# Designing a minibinder for an ABC transporter substrate-binding protein

Target, an ABC transporter substrate-binding protein: MGAPADPLILSQRSRIVRFAVEHRIPAMYEFREFVSDGGLLSYGPNLMEMFRRSAGYVDKILKGAKPADLPVEQASKFELVVNLKTAKALGLTIPPSILVRADQLIE

Starting binder: SEENKEAIRFLKKIAEISKKEHDAFVEEETKDLPEEERKRIVKAFSKVVGEMYGRMIERFIAENQ

The predicted pose of the binder on its target:
Amino acid sequence: MGAPADPLILSQRSRIVRFAVEHRIPAMYEFREFVSDGGLLSYGPNLMEMFRRSAGYVDKILKGAKPADLPVEQASKFELVVNLKTAKALGLTIPPSILVRADQLIE
Amino acid sequence: SEENKEAIRFLKKIAEISKKEHDAFVEEETKDLPEEERKRIVKAFSKVVGEMYGRMIERFIAENQ
């Protein structure tokens, strides 16, 4: 398992995003769920894929797989997600070099 | 490349702003705690958040070389 998300930051997600929105702060977050809540952008692993992968390993071990026989987990690809609606509200121009790399643009 | 440098500069700027926002959030959320406890929490959070943004920037650079 790669490094886990900080539970305190994740548990306070909506409050953190609201604080940034109220103060008109262009902020970056680790997980796309922050952007779904109105955050400007995120760059990090897909949280749900990480949980699903971990659950799959546990299931295989419960069915008799030896941990040594499980494939070595590759690090999750980081996803870049940009909320264009939030960028517009902040009056912020996102550089083209970021837009072309984004895995998702939210409008 | 020049496009990679532009993207890295932008993300570094946003990361700096974001760290200040997280620090400000934690200071507000802990303002009613005893001072020594507040100092410990604020310091620990600031370190974790700083390391998080550092890893994000390192990963972006590595993936876009």

All structures and binding outcomes here are computed predictions, not measurements.

1. Do F45W and R59P together bring stronger binding than the starting design? No, predicted binding weakens sharply. The pose shifts, and binder position 45 trades target Leu8 for Ile9 and Ile16. Binder Arg59 lies against target Tyr43 and Phe78 and hydrogen-bonds to the Ser76 backbone, whereas proline only grazes Tyr43 and probably disturbs the binder's second helix.

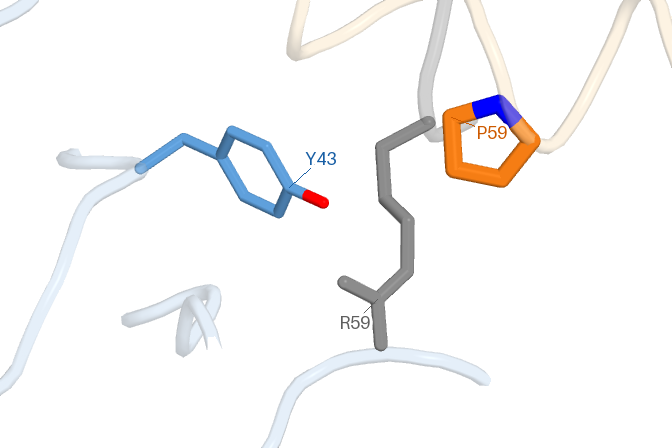
R59P beside target Tyr43, with the old binder overlaid on the new pose, the old side chain gray, the new orange and the target blue. Dashes in these pictures mark polar contacts in a single prediction; the text follows the consensus of the predictions, so the two can differ.

2. Is binding gained or reduced with H22M? Gained, by prediction. In the binder's first helix, His22 meets target Ile16 and Tyr29, while methionine meets Ile9 and Ile16. A flexible, nonpolar chain plausibly suits these isoleucines better than a polar ring does. This variant becomes the running best.

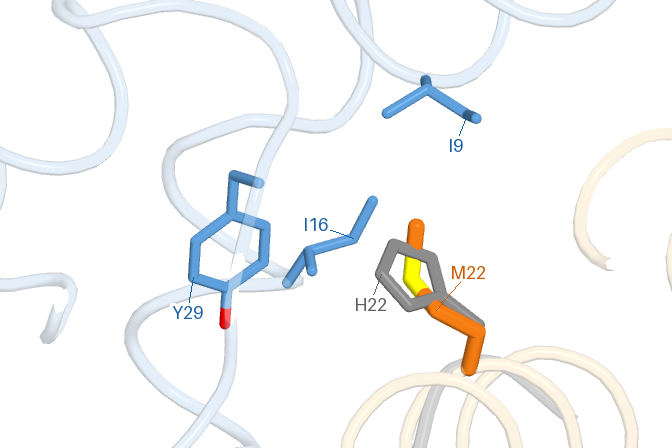
H22M with target Ile9, Ile16 and Tyr29.

3. Assume E3K and M56Y are introduced. Is binding predicted to drop? Yes, steeply. In the running best, Glu3 hardly reaches the target, while Met56 nestles against target Met28, Glu30 and Tyr43. A rigid ring may fit poorly there, but the variant cannot be placed reliably, so its contacts are unknown.

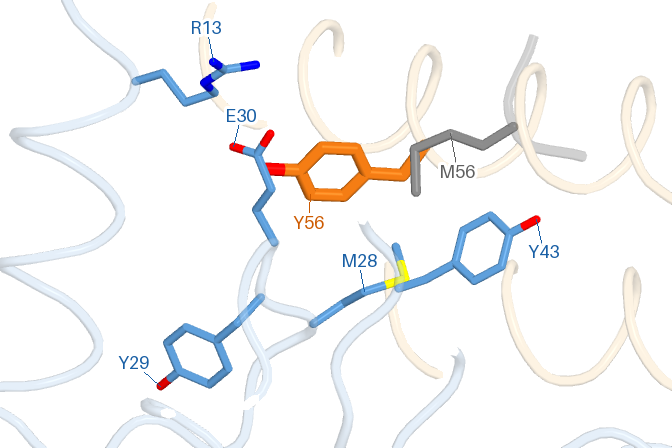
M56Y with target Met28, Glu30 and Tyr43.

4. Suppose V48W and M52Y are swapped in. Is that an upgrade? No, a predicted downgrade. Binder position 48 finds no lasting contact as either residue. Binder Met52 touches target Ile9 and Glu30, but tyrosine keeps only Glu30, so lost nonpolar contact may contribute.

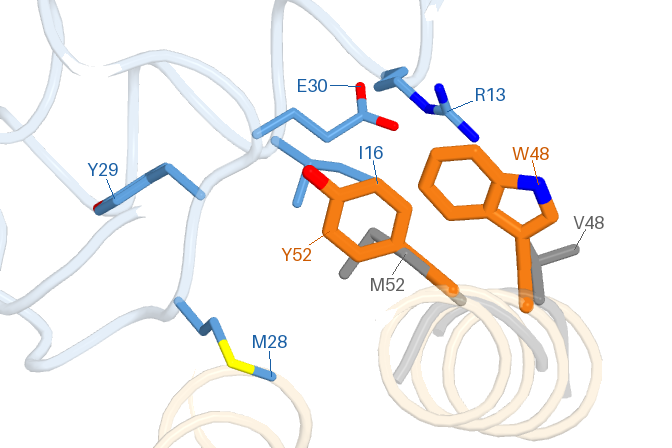
M52Y and V48W near target Arg13, Ile16 and Glu30, with the old binder overlaid on the new pose.

5. Do A15V and M56L give the target a stronger partner than the running best? No, a much weaker one is predicted. Binder Val15 adds packing against target Met28, but Leu56 gives up target Tyr43, and binder Met22 and Met52 both lose target Ile9. The branched side chains may unsettle the neighboring fit.

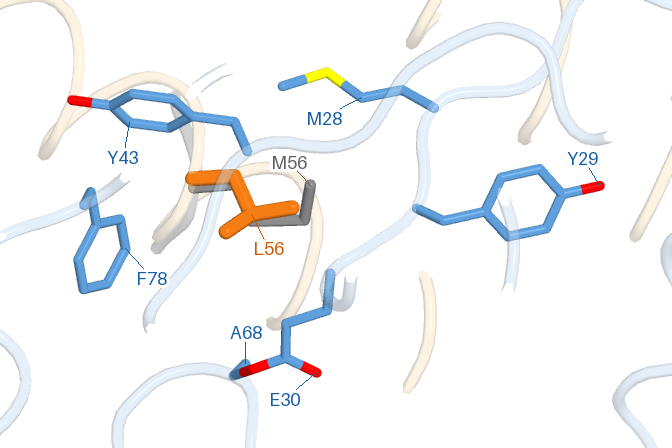
M56L with target Met28, Glu30 and Tyr43.

6. Would F45Y and R55E hurt how this binder sticks? No, they are predicted to help. In a shifted pose, binder position 45 moves from target Leu8 and Ile9 to Gln12 and Ile16. Binder Arg55 has no regular partner, whereas Glu55 forms a salt bridge with target Arg13. Charge pairing or the new packing could explain the gain, and both swaps join H22M in the running best.

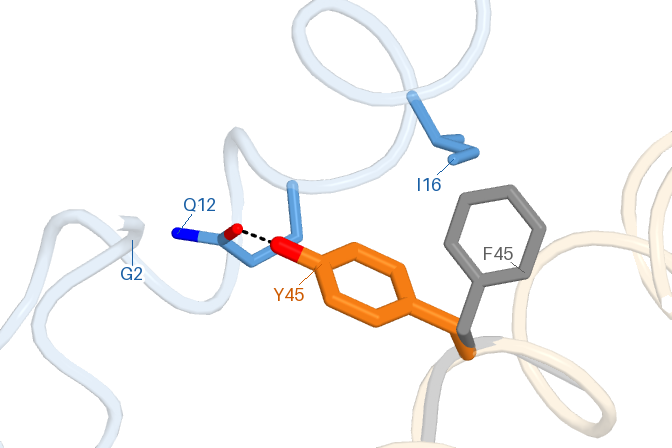
F45Y with target Gln12 and Ile16, the old binder overlaid on the new pose.

7. Do E3D and M56Y strengthen binding over the running best? No, computed binding weakens greatly. Binder Asp3 turns a marginal contact with target Ser97 into packing and a backbone hydrogen bond. But Tyr56 exchanges target Tyr43 for Glu30, and binder Ile14 loses target Met28 and Leu41. Suspicion again falls on replacing Met56, though that swap is not isolated.

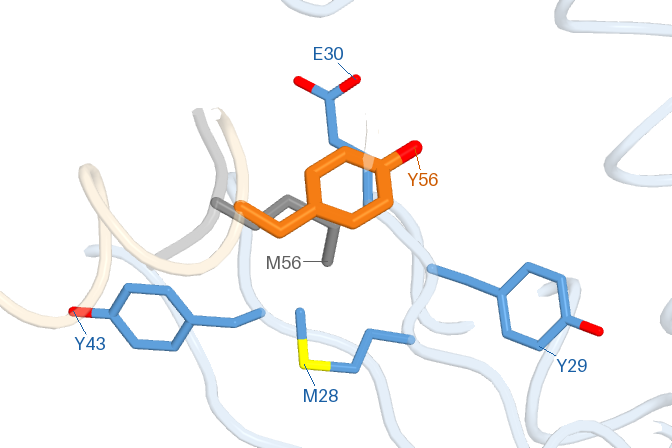
M56Y with target Met28, Tyr29, Glu30 and Tyr43.

8. Is binding gained or reduced with N4Q and F10M? Greatly reduced, in the prediction. As the pose shifts, binder position 4 loses its hydrogen bond to target Arg101. Binder Phe10 covers target Ile94, Pro95 and Ile98, while methionine reaches only Pro95, suggesting that this nonpolar patch prefers a broad ring.

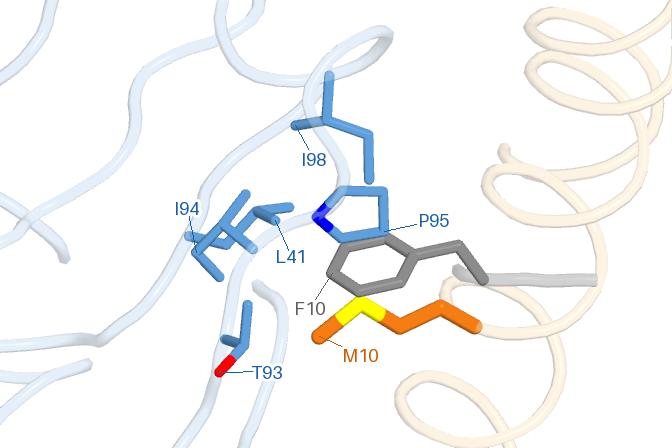
F10M with target Ile94, Pro95 and Ile98.

9. Assume F10K and F25I are made. Is binding predicted to drop? Yes, by a lot, and no dependable bound arrangement emerges. Lysine brings a charge to the patch that binder Phe10 covers. Isoleucine offers less surface than binder Phe25, which spreads over target Ile16, Phe19, Ala20, His23 and Ile25. Either change could be costly.

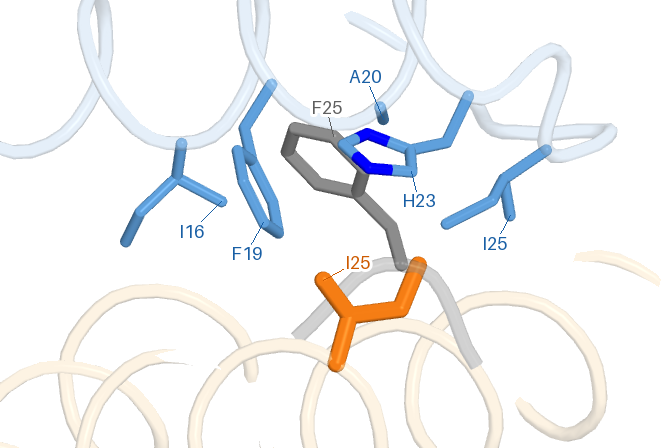
F25I with target Ile16, Phe19, Ala20, His23 and Ile25.

10. Suppose F10P and F60V go in. Would that be an upgrade? No, a large predicted downgrade. The binder gives up Phe10, by target Pro95 and Ile98, and Phe60, against target Tyr43. Proline may also distort the first helix, but the variant's position is too uncertain to show new contacts.

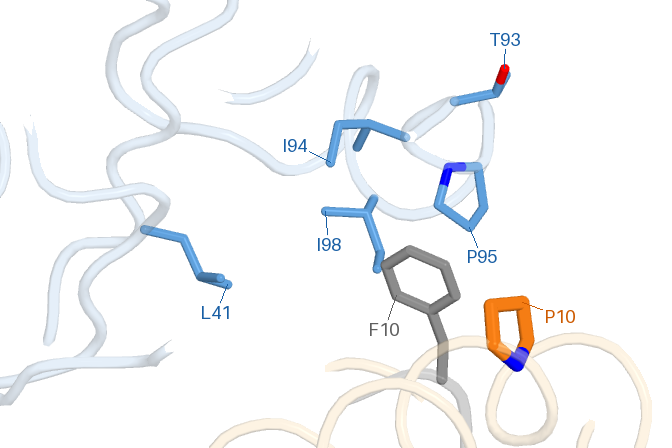
F10P with target Ile94, Pro95 and Ile98.

11. Does M22R give the target a stronger partner? No, a weaker one is expected. Binder Met22 currently touches target Ile16, Ala20 and Ala27. Arginine, in a shifted pose, meets target Ile9 and Ile16 and forms a salt bridge with Glu30. Binder Glu6 and Ala7 meanwhile lose hydrogen bonds to target Ser97, and the bridge apparently does not repay the rearrangement.

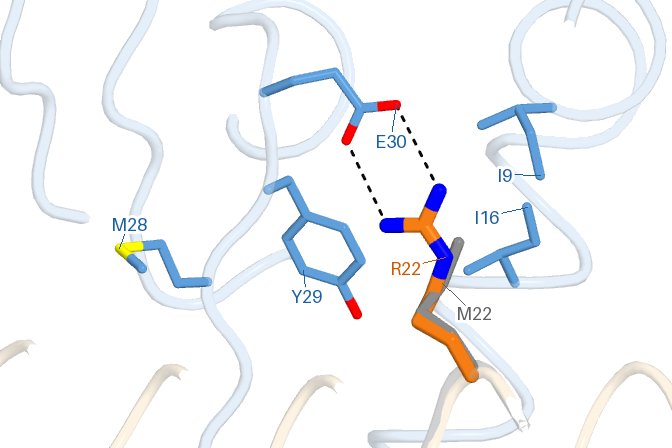
M22R with target Ile9, Ile16 and Glu30, the old binder overlaid on the new pose.

12. Would E6L and F25E hurt binding? Yes, they are predicted to hurt badly. Binder Glu6 rests on target Pro95 and hydrogen-bonds to Ser97, whereas leucine merely brushes Ser97. Binder Glu25 keeps target Phe19 and hydrogen-bonds to His23, but loses Ile16, Ala20 and Ile25. Each site seems to prefer its original chemistry, polar at 6 and nonpolar at 25.

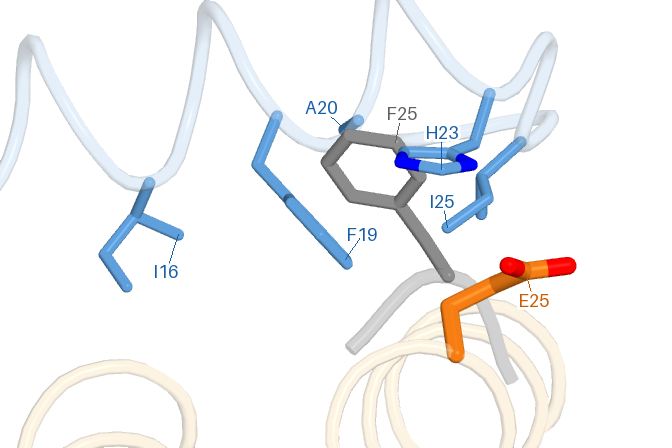
F25E with target Ile16, Phe19 and His23.

13. Do N4Q and R59L bring stronger binding? No, predicted binding is far weaker. Binder Gln4 again lacks asparagine's hydrogen bond to target Arg101, perhaps because its longer chain misplaces the amide. Binder Leu59 keeps target Phe78 but loses Tyr43, which the longer arginine reaches. The blame cannot be divided between them.

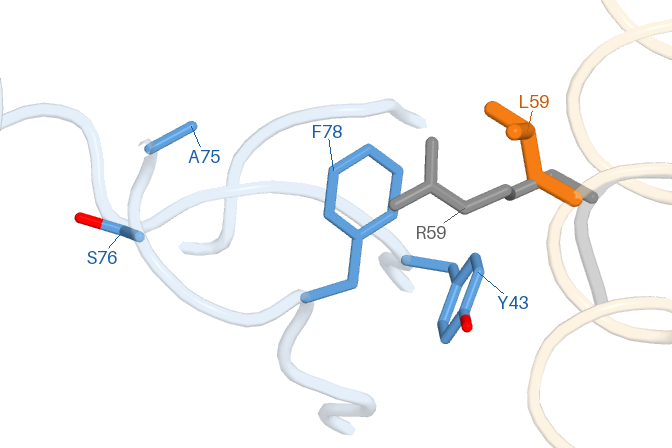
R59L with target Tyr43, Ser76 and Phe78.

14. Is binding gained or reduced with S18D? Sharply reduced, by computation. Binder Ser18 fits against target Ala27 and Met28 and hydrogen-bonds to the Met28 backbone. Aspartate bonds to the backbone of both, yet it and binder Ile14 lose their packing against Met28. A larger, charged group is probably costly to bury here.

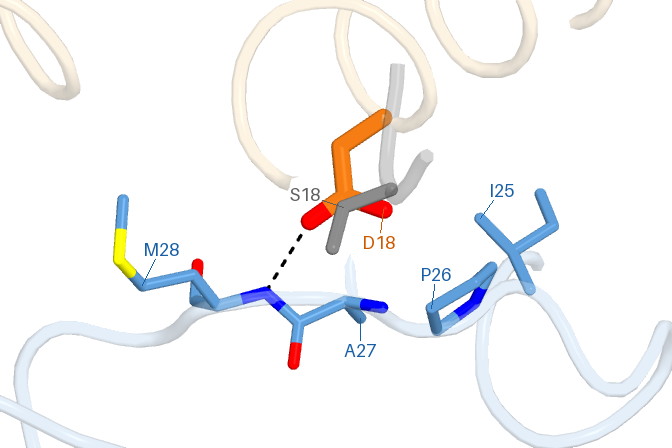
S18D with target Pro26, Ala27 and Met28.

15. Assume E21M and A44E are introduced. Is binding predicted to drop? No, it is predicted to rise. Binder Glu21 touches target Pro26, while methionine, in a shifted pose, settles among target Ile16, Phe19, Ala20 and Ile25. Binder position 44 makes no persistent contact either way, so this nonpolar packing is the likelier cause, though it is not tested alone. Both swaps enter the running best.

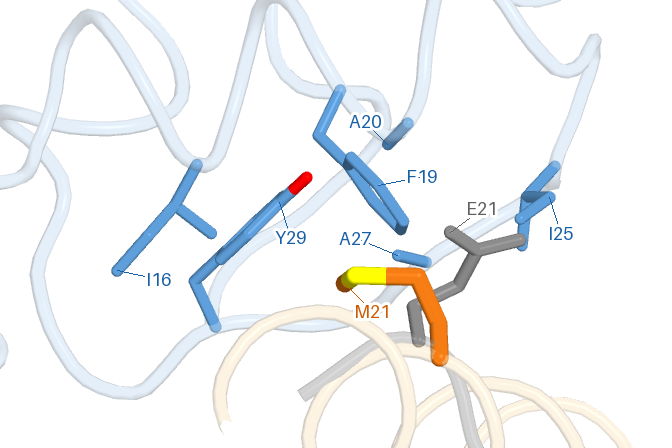
E21M with target Ile16, Phe19, Ala20 and Ile25, the old binder overlaid on the new pose.

16. Suppose E3W and E55V are swapped in. Is that an upgrade? No, the prediction is more of a wash. Binder Trp3 lies on target Pro96, Ser97 and Val100, where glutamate scarcely engages. Binder Glu55 by now only skims target Gly2 and Ala3, leaving valine little to lose. The contacts do not explain why the added packing brings no gain, and the running best stands.

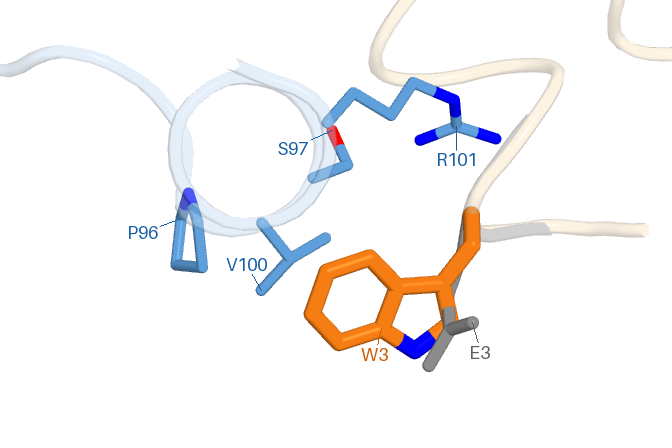
E3W with target Pro96, Ser97 and Val100.

17. Does Y53D give the target a stronger partner? No, a far weaker one is predicted. Binder Tyr53 leans on target Met28 and hydrogen-bonds to its backbone. Aspartate does neither, presumably because it is too short and lacks both the ring and the hydroxyl donor.

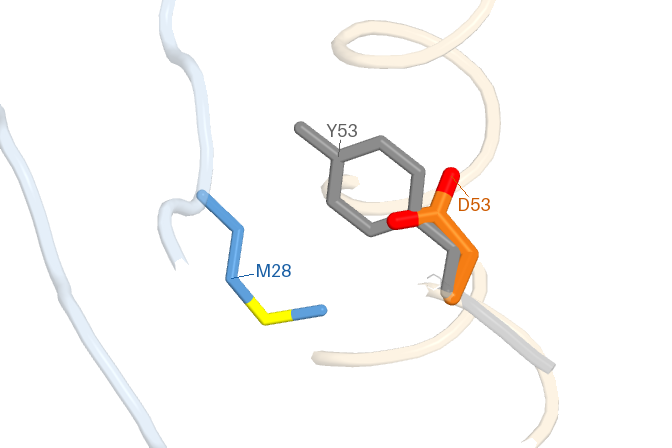
Y53D with target Met28.

The best design overall is variant 15, which carries E21M, H22M, A44E, F45Y and R55E. Its interface is confidently modelled, and it is predicted to bind far better than the start.

Final binder: SEENKEAIRFLKKIAEISKKMMDAFVEEETKDLPEEERKRIVKEYSKVVGEMYGEMIERFIAENQ

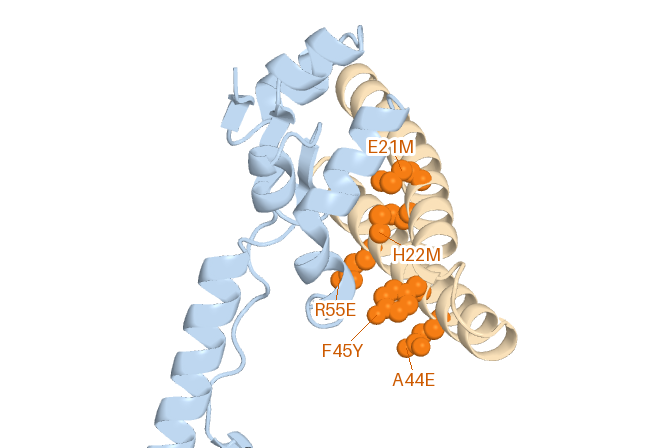
The whole final complex, with the target pale blue, the binder pale orange and side chains that differ from the start as orange spheres.

What, then, does this target want from a binder? The predictions favor nonpolar side chains against the target helix bearing Ile9, Ile16 and Phe19: methionine at binder positions 21 and 22, and phenylalanine at 25. At target Met28 they favor neutral hydroxyl groups that reach the backbone, from the binder's small Ser18 and aromatic Tyr53. Single swaps make the evidence cleanest at 18, 22 and 53.

Paired swaps suggest keeping binder Phe10 on target Pro95 and Ile98, and binder Met56, Arg59 and Phe60 around target Tyr43. They also support the hydrogen bonds from binder Asn4 and Glu6 to target Arg101 and Ser97, respectively. Binder Tyr45 ends up hydrogen-bonded to target Asp6, while Glu44 and Glu55 make little or no contact.

The predictions disfavor variants that put proline in a helix, place charge on nonpolar patches, shrink the interface's aromatic residues or replace binder Met56. A new hydrogen bond or salt bridge is no assurance of better predicted binding when it disturbs the fit elsewhere.